The target is a mismatch-specific DNA glycosylase from Bacteroidota.

Target sequence: MILQDLLQPNLDIVFCGTAVSKDSEKKGAYYAGAGNMFYPILHKIGLTPKQITPQNYTDLVHYNLGLTDLVKHTSGNDDVLNEQDFDVLEFKKKMIAYKPKMVCFNGKKAAATFFDTKTKYISYGLQPETIGETKLYVAPSTSGSARRFWDERYWRELKSVKE

Starting minibinder sequence: DDALYKKYYDQHEEVQDQFVEEFLRERGIDAGKVSENNDELVQQMTDAFDAYMKEQGVDIPESIIKRMMREYLEDSRRDAQQ

The predicted pose of the binder on its target:
């Protein structure tokens, strides 16, 4: 709810994080935190022809890439579980309506929230589950706090799916 | 309480899992074969994760971290018994 979704019909990949970070909220742009590898990795693997800056994140649609977050609830602190269930249903409705080829969860927490499980049970890569015909993929988190555990291979594999 | 635990757990679950997996692997410990009631190991895991998160500027109550560590081991042991 803090950042508008970047969605249009028939995108190749929609990237989905858990929720907007405080840095991204302050800057009004997805993945805007210092050290976040999202825009660098998109360029490095060839999904964008140049490194997009966070303030220009809307340019991603020109490359058939979209952005959303799974959790969109407003500040109402005490009923997190019910709001999370609602947000997941709304996310599914959006994916059914926009029909991207793939959803790529940025990190295991977003995927775990969607699948209603713990992050330790999530595997990176293409998932057997789908939303309609939309494929689901899990990639290592691009956040700076996850840098110690980074594995670029799963991001590189996204390029072959787009093609 | 359970609500406070869930709030911290949801914020830090992924990094906690990655840290614990690495911590145990470096020490040759199979998470599926240790007891969540091994208080010495649980405290070692708690202290190490707390130190790591403080380096990231994140302060989590020790009791929350300790519960996270115990639940990780309990889940891993349960999974290994299937």
């Amino acid at each position: 709810m803090i950042l508008q979704d970047l969605l249009q019909p028939n995108l190749d990949i929609v990237f989905c994080g858990t929720a907007v970070s405080k840095d991204s909220e302050k800057k009004g742009a997805y993945y805007a935190g210092a050290g976040n590898m999202f825009y660098p990795i998109l360029h490095k693997i060839g999904l964008t022809p140049k490194q997009i800056t966070p303030q220009n994140y809307t340019d991603l649609v020109h490359y058939n890439l979209g952005l959303t977050d799974l959790v969109k609830h407003t500040s109402g602190n005490d009923d997190v579980l019910n709001e999370q269930d609602f947000d997941v249903l709304e996310f599914k409705k959006k994916m059914i309506a926009y029909k991207p080829k793939m959803v790529c969860f940025n990190g295991k927490k977003a995927a775990a929230t969607f699948f209603d499980t713990k992050t330790k049970y999530i595997s990176y890569g293409l998932q057997p589950e789908t939303i309609g015909e939309t494929k689901l993929y899990v990639a290592p988190s691009t956040s700076g706090s996850a840098r110690r555990f980074w594995d670029e291979r799963y991001w590189r594999e996204l390029k072959s799916v787009k093609e | 309480d359970d609500a406070l635990y869930k709030k911290y757990y949801d914020q830090h679950e992924e990094v906690q899992d990655q840290f614990v997996e690495e911590f145990l692997r470096e020490r040759g410990i199979d998470a599926g074969k240790v007891s969540e009631n091994n208080d010495e190991l649980v405290q070692q895991m708690t202290d190490a994760f707390d130190a790591y998160m403080k380096e990231q500027g994140v302060d989590i109550p020790e009791s929350i971290i300790k519960r996270m560590m115990r639940e990780y081991l309990e889940d891993s042991r349960r999974d290994a018994q299937q």

All structures and changes in binding described here are a computational model's predictions, not laboratory observations.

Q: What does the substitution E22A do in the binder's first helix?

A: It is predicted to be neutral. Binder Glu22 forms a salt bridge with target Arg148 and rests against target Phe149, while alanine only grazes that ring. Those contacts appear dispensable, and the starting design remains the running best.

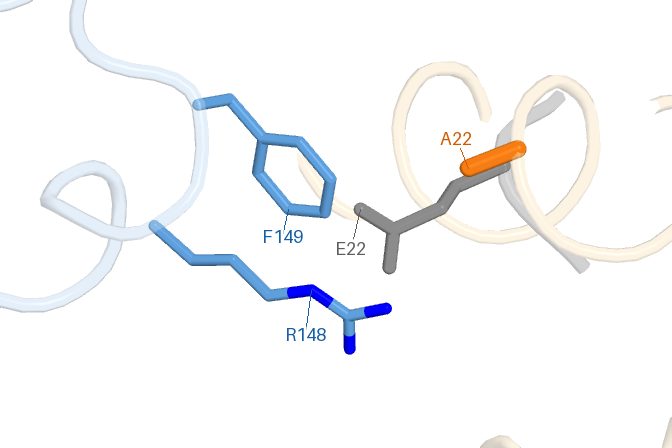
E22A beside target Arg148 and Phe149, with the old side chain gray, the new one orange and target residues blue. Here and below, any dashes link polar atoms that lie close in one sampled model; some don't hold up in repeat predictions, and the text doesn't count them.

Q: How does Q18W, one turn earlier, fare?

A: It is predicted to bind worse and is dropped. Tryptophan lies against target Arg148 and Phe149 but lacks the glutamine's hydrogen bond to target Tyr124. Binder Glu14 and Tyr52 also lose hydrogen bonds to the target backbone, suggesting that the bulky ring shifts the fit.

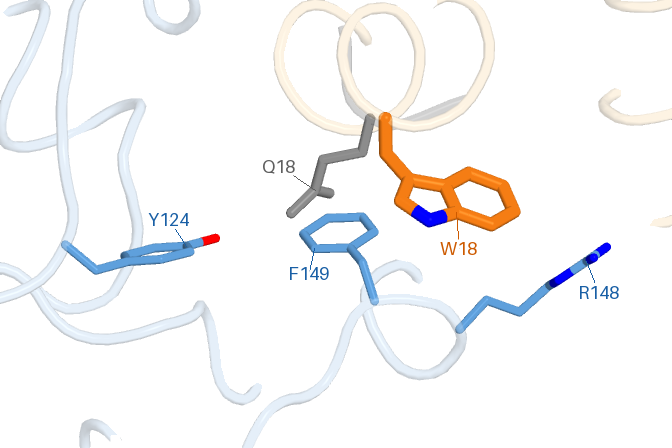
Q18W with target Tyr124, Arg148 and Phe149.

Q: What about E14W, in the same helix?

A: It is predicted to be very harmful. Binder Glu14 nestles against target Gly107, Lys108 and Thr119 and hydrogen bonds to the backbone of target Lys108 and Lys109. With tryptophan, no reliable binding arrangement emerges, probably because a large ring cannot replace a carboxylate as a hydrogen bond acceptor.

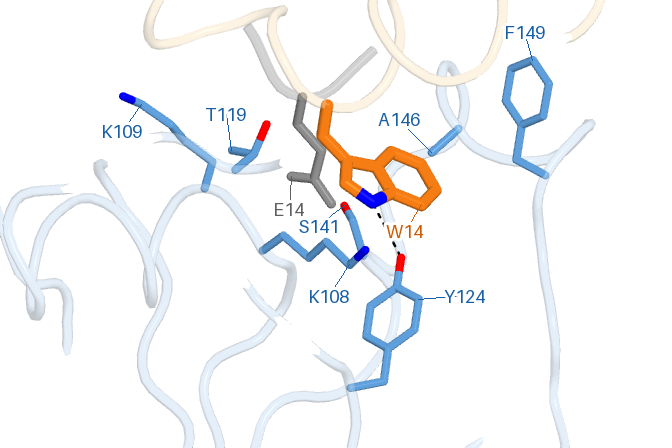
E14W among target residues including Lys108, Lys109 and Thr119.

Q: What happens when Q18Y and E22Y are combined with Y52T in the second helix?

A: The design is disfavored by the calculation. It replaces side chains that bond to target Tyr124, Arg148 and the Ser145 backbone, respectively. Its placement is too uncertain to show new contacts, and no single substitution can be blamed.

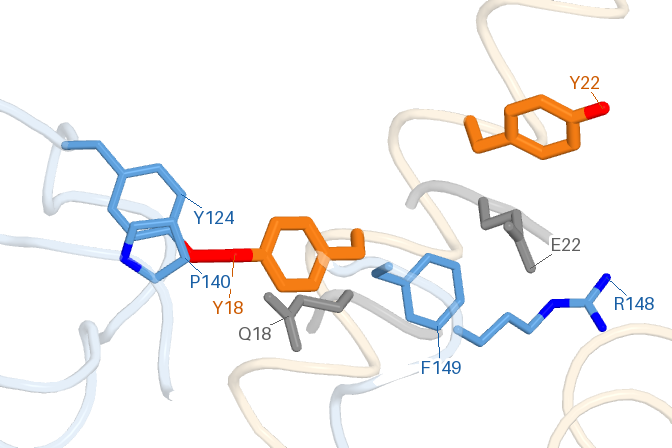
Q18Y and E22Y with target Tyr124, Pro140, Arg148 and Phe149.

Q: How does Y52W compare with the starting design?

A: It is predicted to bind better and becomes the running best. Tryptophan gives up the tyrosine's hydrogen bond to the backbone of target Ser145 but covers target Phe149 as well as Arg148. Binder Phe19 now meets that arginine too, while binder Glu14 leaves target Thr119. The broader packing plausibly outweighs the losses.

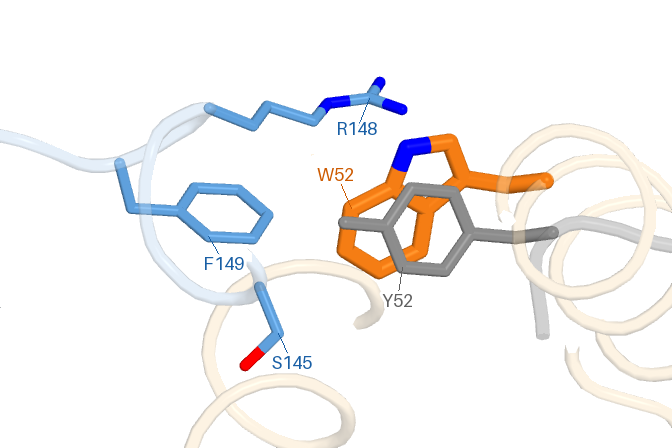
Y52W with target Ser145, Arg148 and Phe149.

Q: What follows from adding E14L, Q18M and, in the third helix, D75P?

A: The combination is predicted to be strongly deleterious, and the binder cannot be placed reliably. It removes the groups that bond to the target's Lys108 and Lys109 backbone, Tyr124 and Lys118. Proline may also distort the helix, but the three effects cannot be separated.

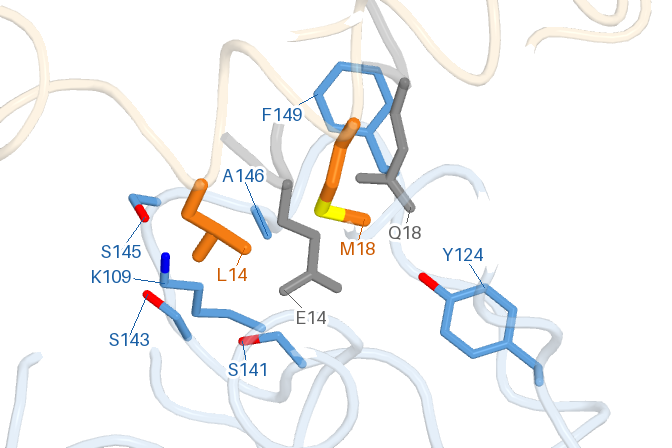
E14L and Q18M among target residues including Lys109, Tyr124 and Phe149.

Q: What follows from D10N, Q18L and W52Y together?

A: The combination is predicted to be beneficial and becomes the running best. In the first helix, binder Asn10 loses the aspartate's salt bridge to target Lys109, and binder Leu18 keeps contact with target Phe149 without bonding to target Tyr124. Binder Tyr52 regains its bond to target Ser145, and binder Phe19 and Glu22 settle against target Phe149. Nonpolar leucine may suit that ring, though this design alone cannot assign credit.

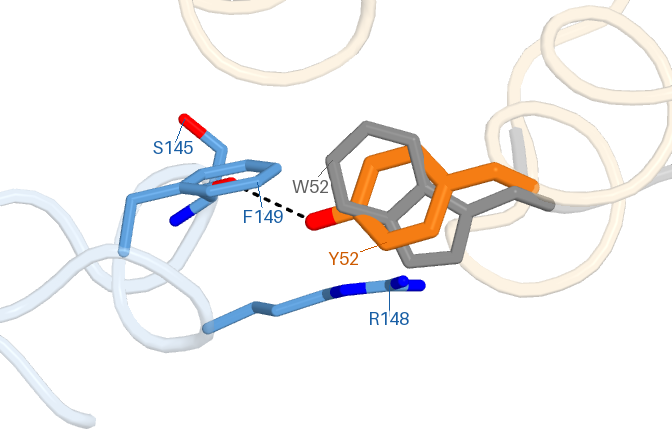
W52Y with target Ser145, Arg148 and Phe149.

Q: How does this running best respond to E13Y in the first helix?

A: It is predicted to bind far worse. Binder Glu13 makes a salt bridge with target Lys109 and hydrogen bonds to both the backbone and side chain of target Thr119. The tyrosine design has no dependable placement, perhaps because an uncharged ring cannot sustain that network.

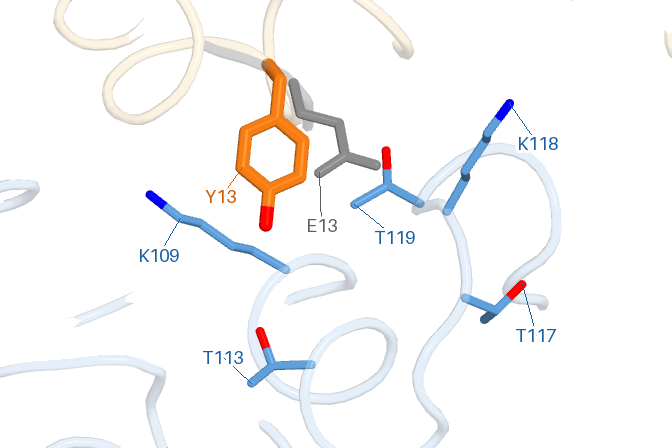
E13Y among target residues including Lys109, Lys118 and Thr119.

Q: What does restoring aspartate through N10D do?

A: It is predicted to be neutral, so binder Asn10 stays. Either side chain only brushes target Lys109, and the original salt bridge does not return. D10N therefore probably contributes little to the earlier gain.

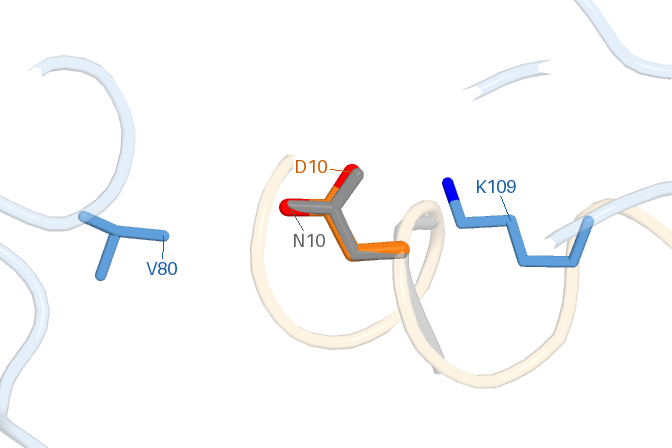
N10D with target Val80 and Lys109.

Q: What is the effect of F19N in the first helix?

A: It is strongly disfavored by the calculation. Binder Phe19 lies against target Phe149, whereas the asparagine design has no well-defined position on the target. A small polar amide is probably a poor replacement for contact between aromatic rings.

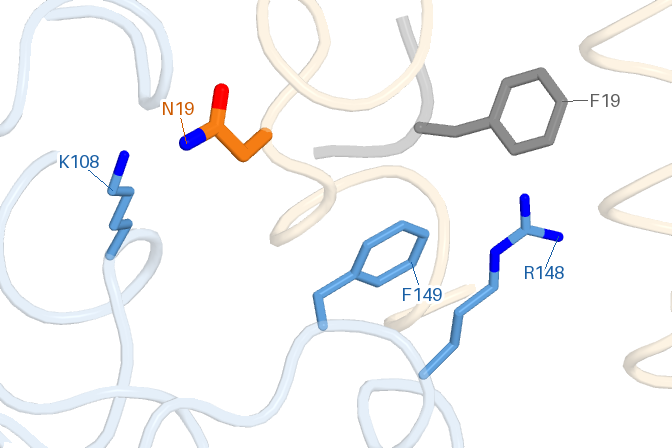
F19N, laid onto the earlier design's pose, with target Lys108, Arg148 and Phe149.

Q: How does K7T, near the start of that helix, fare?

A: It is predicted to be harmless but offers no gain and is not kept. Binder Lys7 only skims target Asn77, and threonine finds no lasting partner, as might be expected at the edge of an interface.

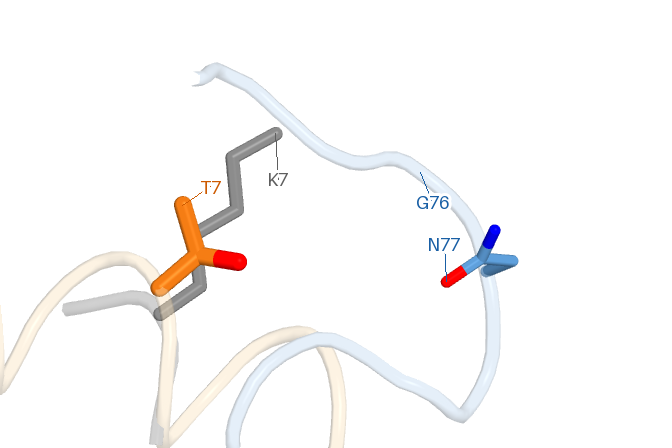
K7T with target Gly76 and Asn77.

Q: What happens with E13K?

A: It is predicted to be highly deleterious, leaving the binder's position unresolved. Lysine would put a positive charge beside target Lys109. Since uncharged tyrosine also fares badly here, the likelier shared cause is loss of the carboxylate that links target Lys109 and Thr119.

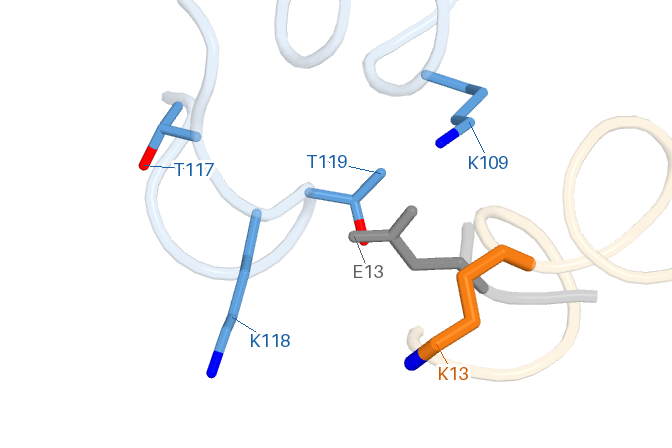
E13K with target Lys109, Thr117, Lys118 and Thr119.

Q: And with F19K?

A: This design is predicted to bind much worse, with no trustworthy model of the complex. Despite its long carbon chain, lysine, like asparagine, offers target Phe149 no flat nonpolar face, which may explain both results.

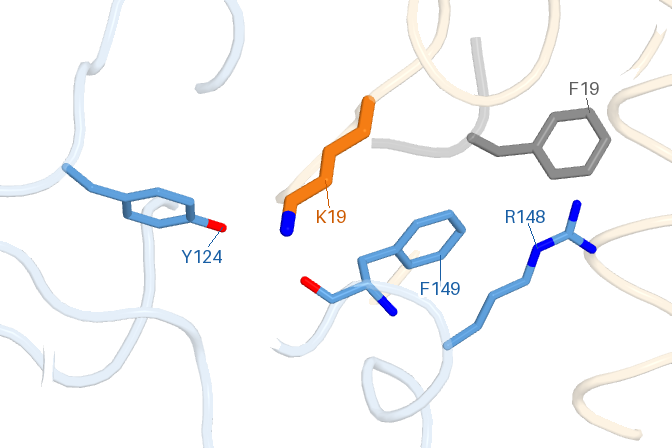
F19K, laid onto the earlier design's pose, with target Tyr124, Arg148 and Phe149.

Q: What does E14N do?

A: It is predicted to be very harmful. Asparagine makes only glancing contact with target Lys108, Lys109, Thr119 and Ser141. The glutamate's bonds to the target backbone vanish, and binder Glu13 loses a hydrogen bond to target Thr119. Together with the tryptophan and leucine designs, this suggests a need for glutamate's combination of reach and charge.

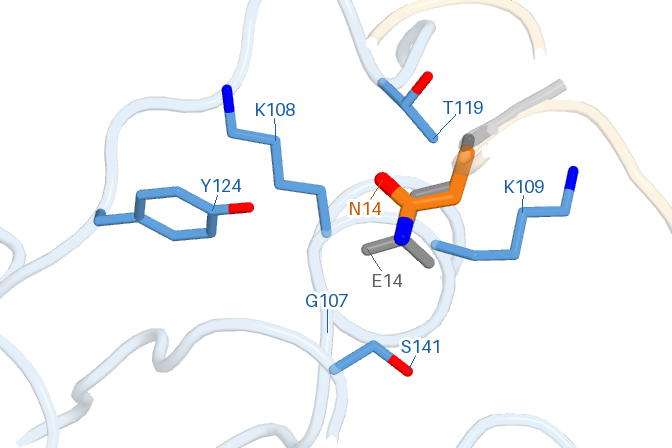
E14N among target residues including Gly107, Lys108, Lys109 and Thr119.

Q: How do K7N, N10W and D75N fare together?

A: They are predicted to be neutral and are not carried forward. Binder Trp10 spreads over target Thr18, Val71, Val80, Leu81 and Lys109 and hydrogen bonds to target Gln84, while binder Asn7 just reaches target Asp78. Binder Asn75 loses the salt bridge to target Lys118, but binder Asp79 gains one with target Lys120. Gains and losses may cancel, although the contacts alone do not explain the result.

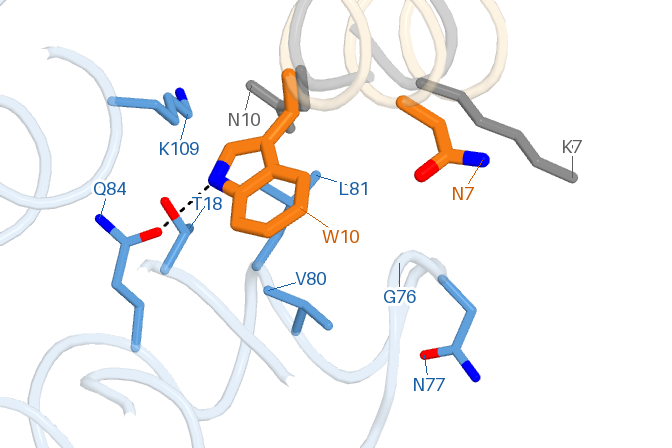
N10W and K7N among target residues including Asn77, Val80, Leu81, Gln84 and Lys109.

Q: What does Y52W do now that the binder carries Asn10 and Leu18?

A: It is predicted to be helpful and gives the new running best. Both rings contact target Arg148 and Phe149, but with tryptophan, binder Phe19 again reaches that arginine. The hydrogen bond to target Ser145 is lost, as is one between binder Glu13 and target Thr119. Aromatic packing once more appears to outweigh polar contacts here.

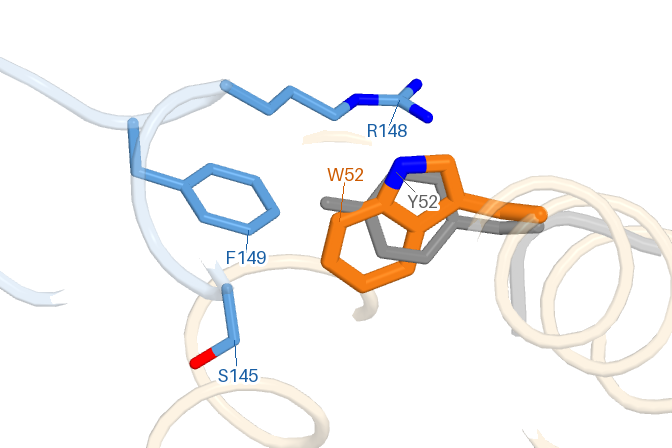
Y52W beside target Ser145, Arg148 and Phe149.

This design is the overall best. It carries D10N, Q18L and Y52W and is predicted to bind far better than the start, with a confidently modelled interface.

Final sequence: DDALYKKYYNQHEEVQDLFVEEFLRERGIDAGKVSENNDELVQQMTDAFDAWMKEQGVDIPESIIKRMMREYLEDSRRDAQQ

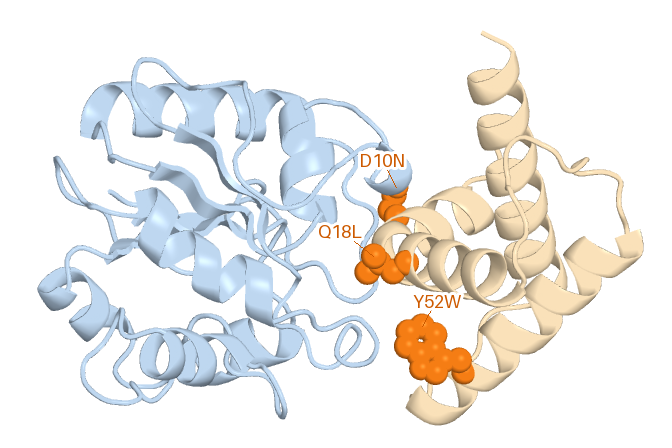
The final complex, with the target pale blue, the binder pale orange and the side chains changed by D10N, Q18L and Y52W as orange spheres.

The predictions favor a binder that pairs an acidic anchor with a nonpolar cluster. The anchor is binder Glu13, which engages target Lys109 and Thr119, and binder Glu14, which holds the backbone of target Lys108 and Lys109. The cluster gathers around target Arg148 and Phe149, where the calculation prefers binder Phe19, Trp52 and probably Leu18. Leucine is never tested alone, but its companion substitutions appear neutral or unfavorable.

Between and beside these, binder Asp17, Tyr72, Asp75, Ser76 and Asp79 make largely polar contacts along target Lys118 to Tyr121, though their individual importance is untested. Binder positions 7, 10 and 22 appear more tolerant. The predictions disfavor replacing either anchoring glutamate, putting a polar or charged side chain at binder position 19, or placing a bulky aromatic at binder position 18.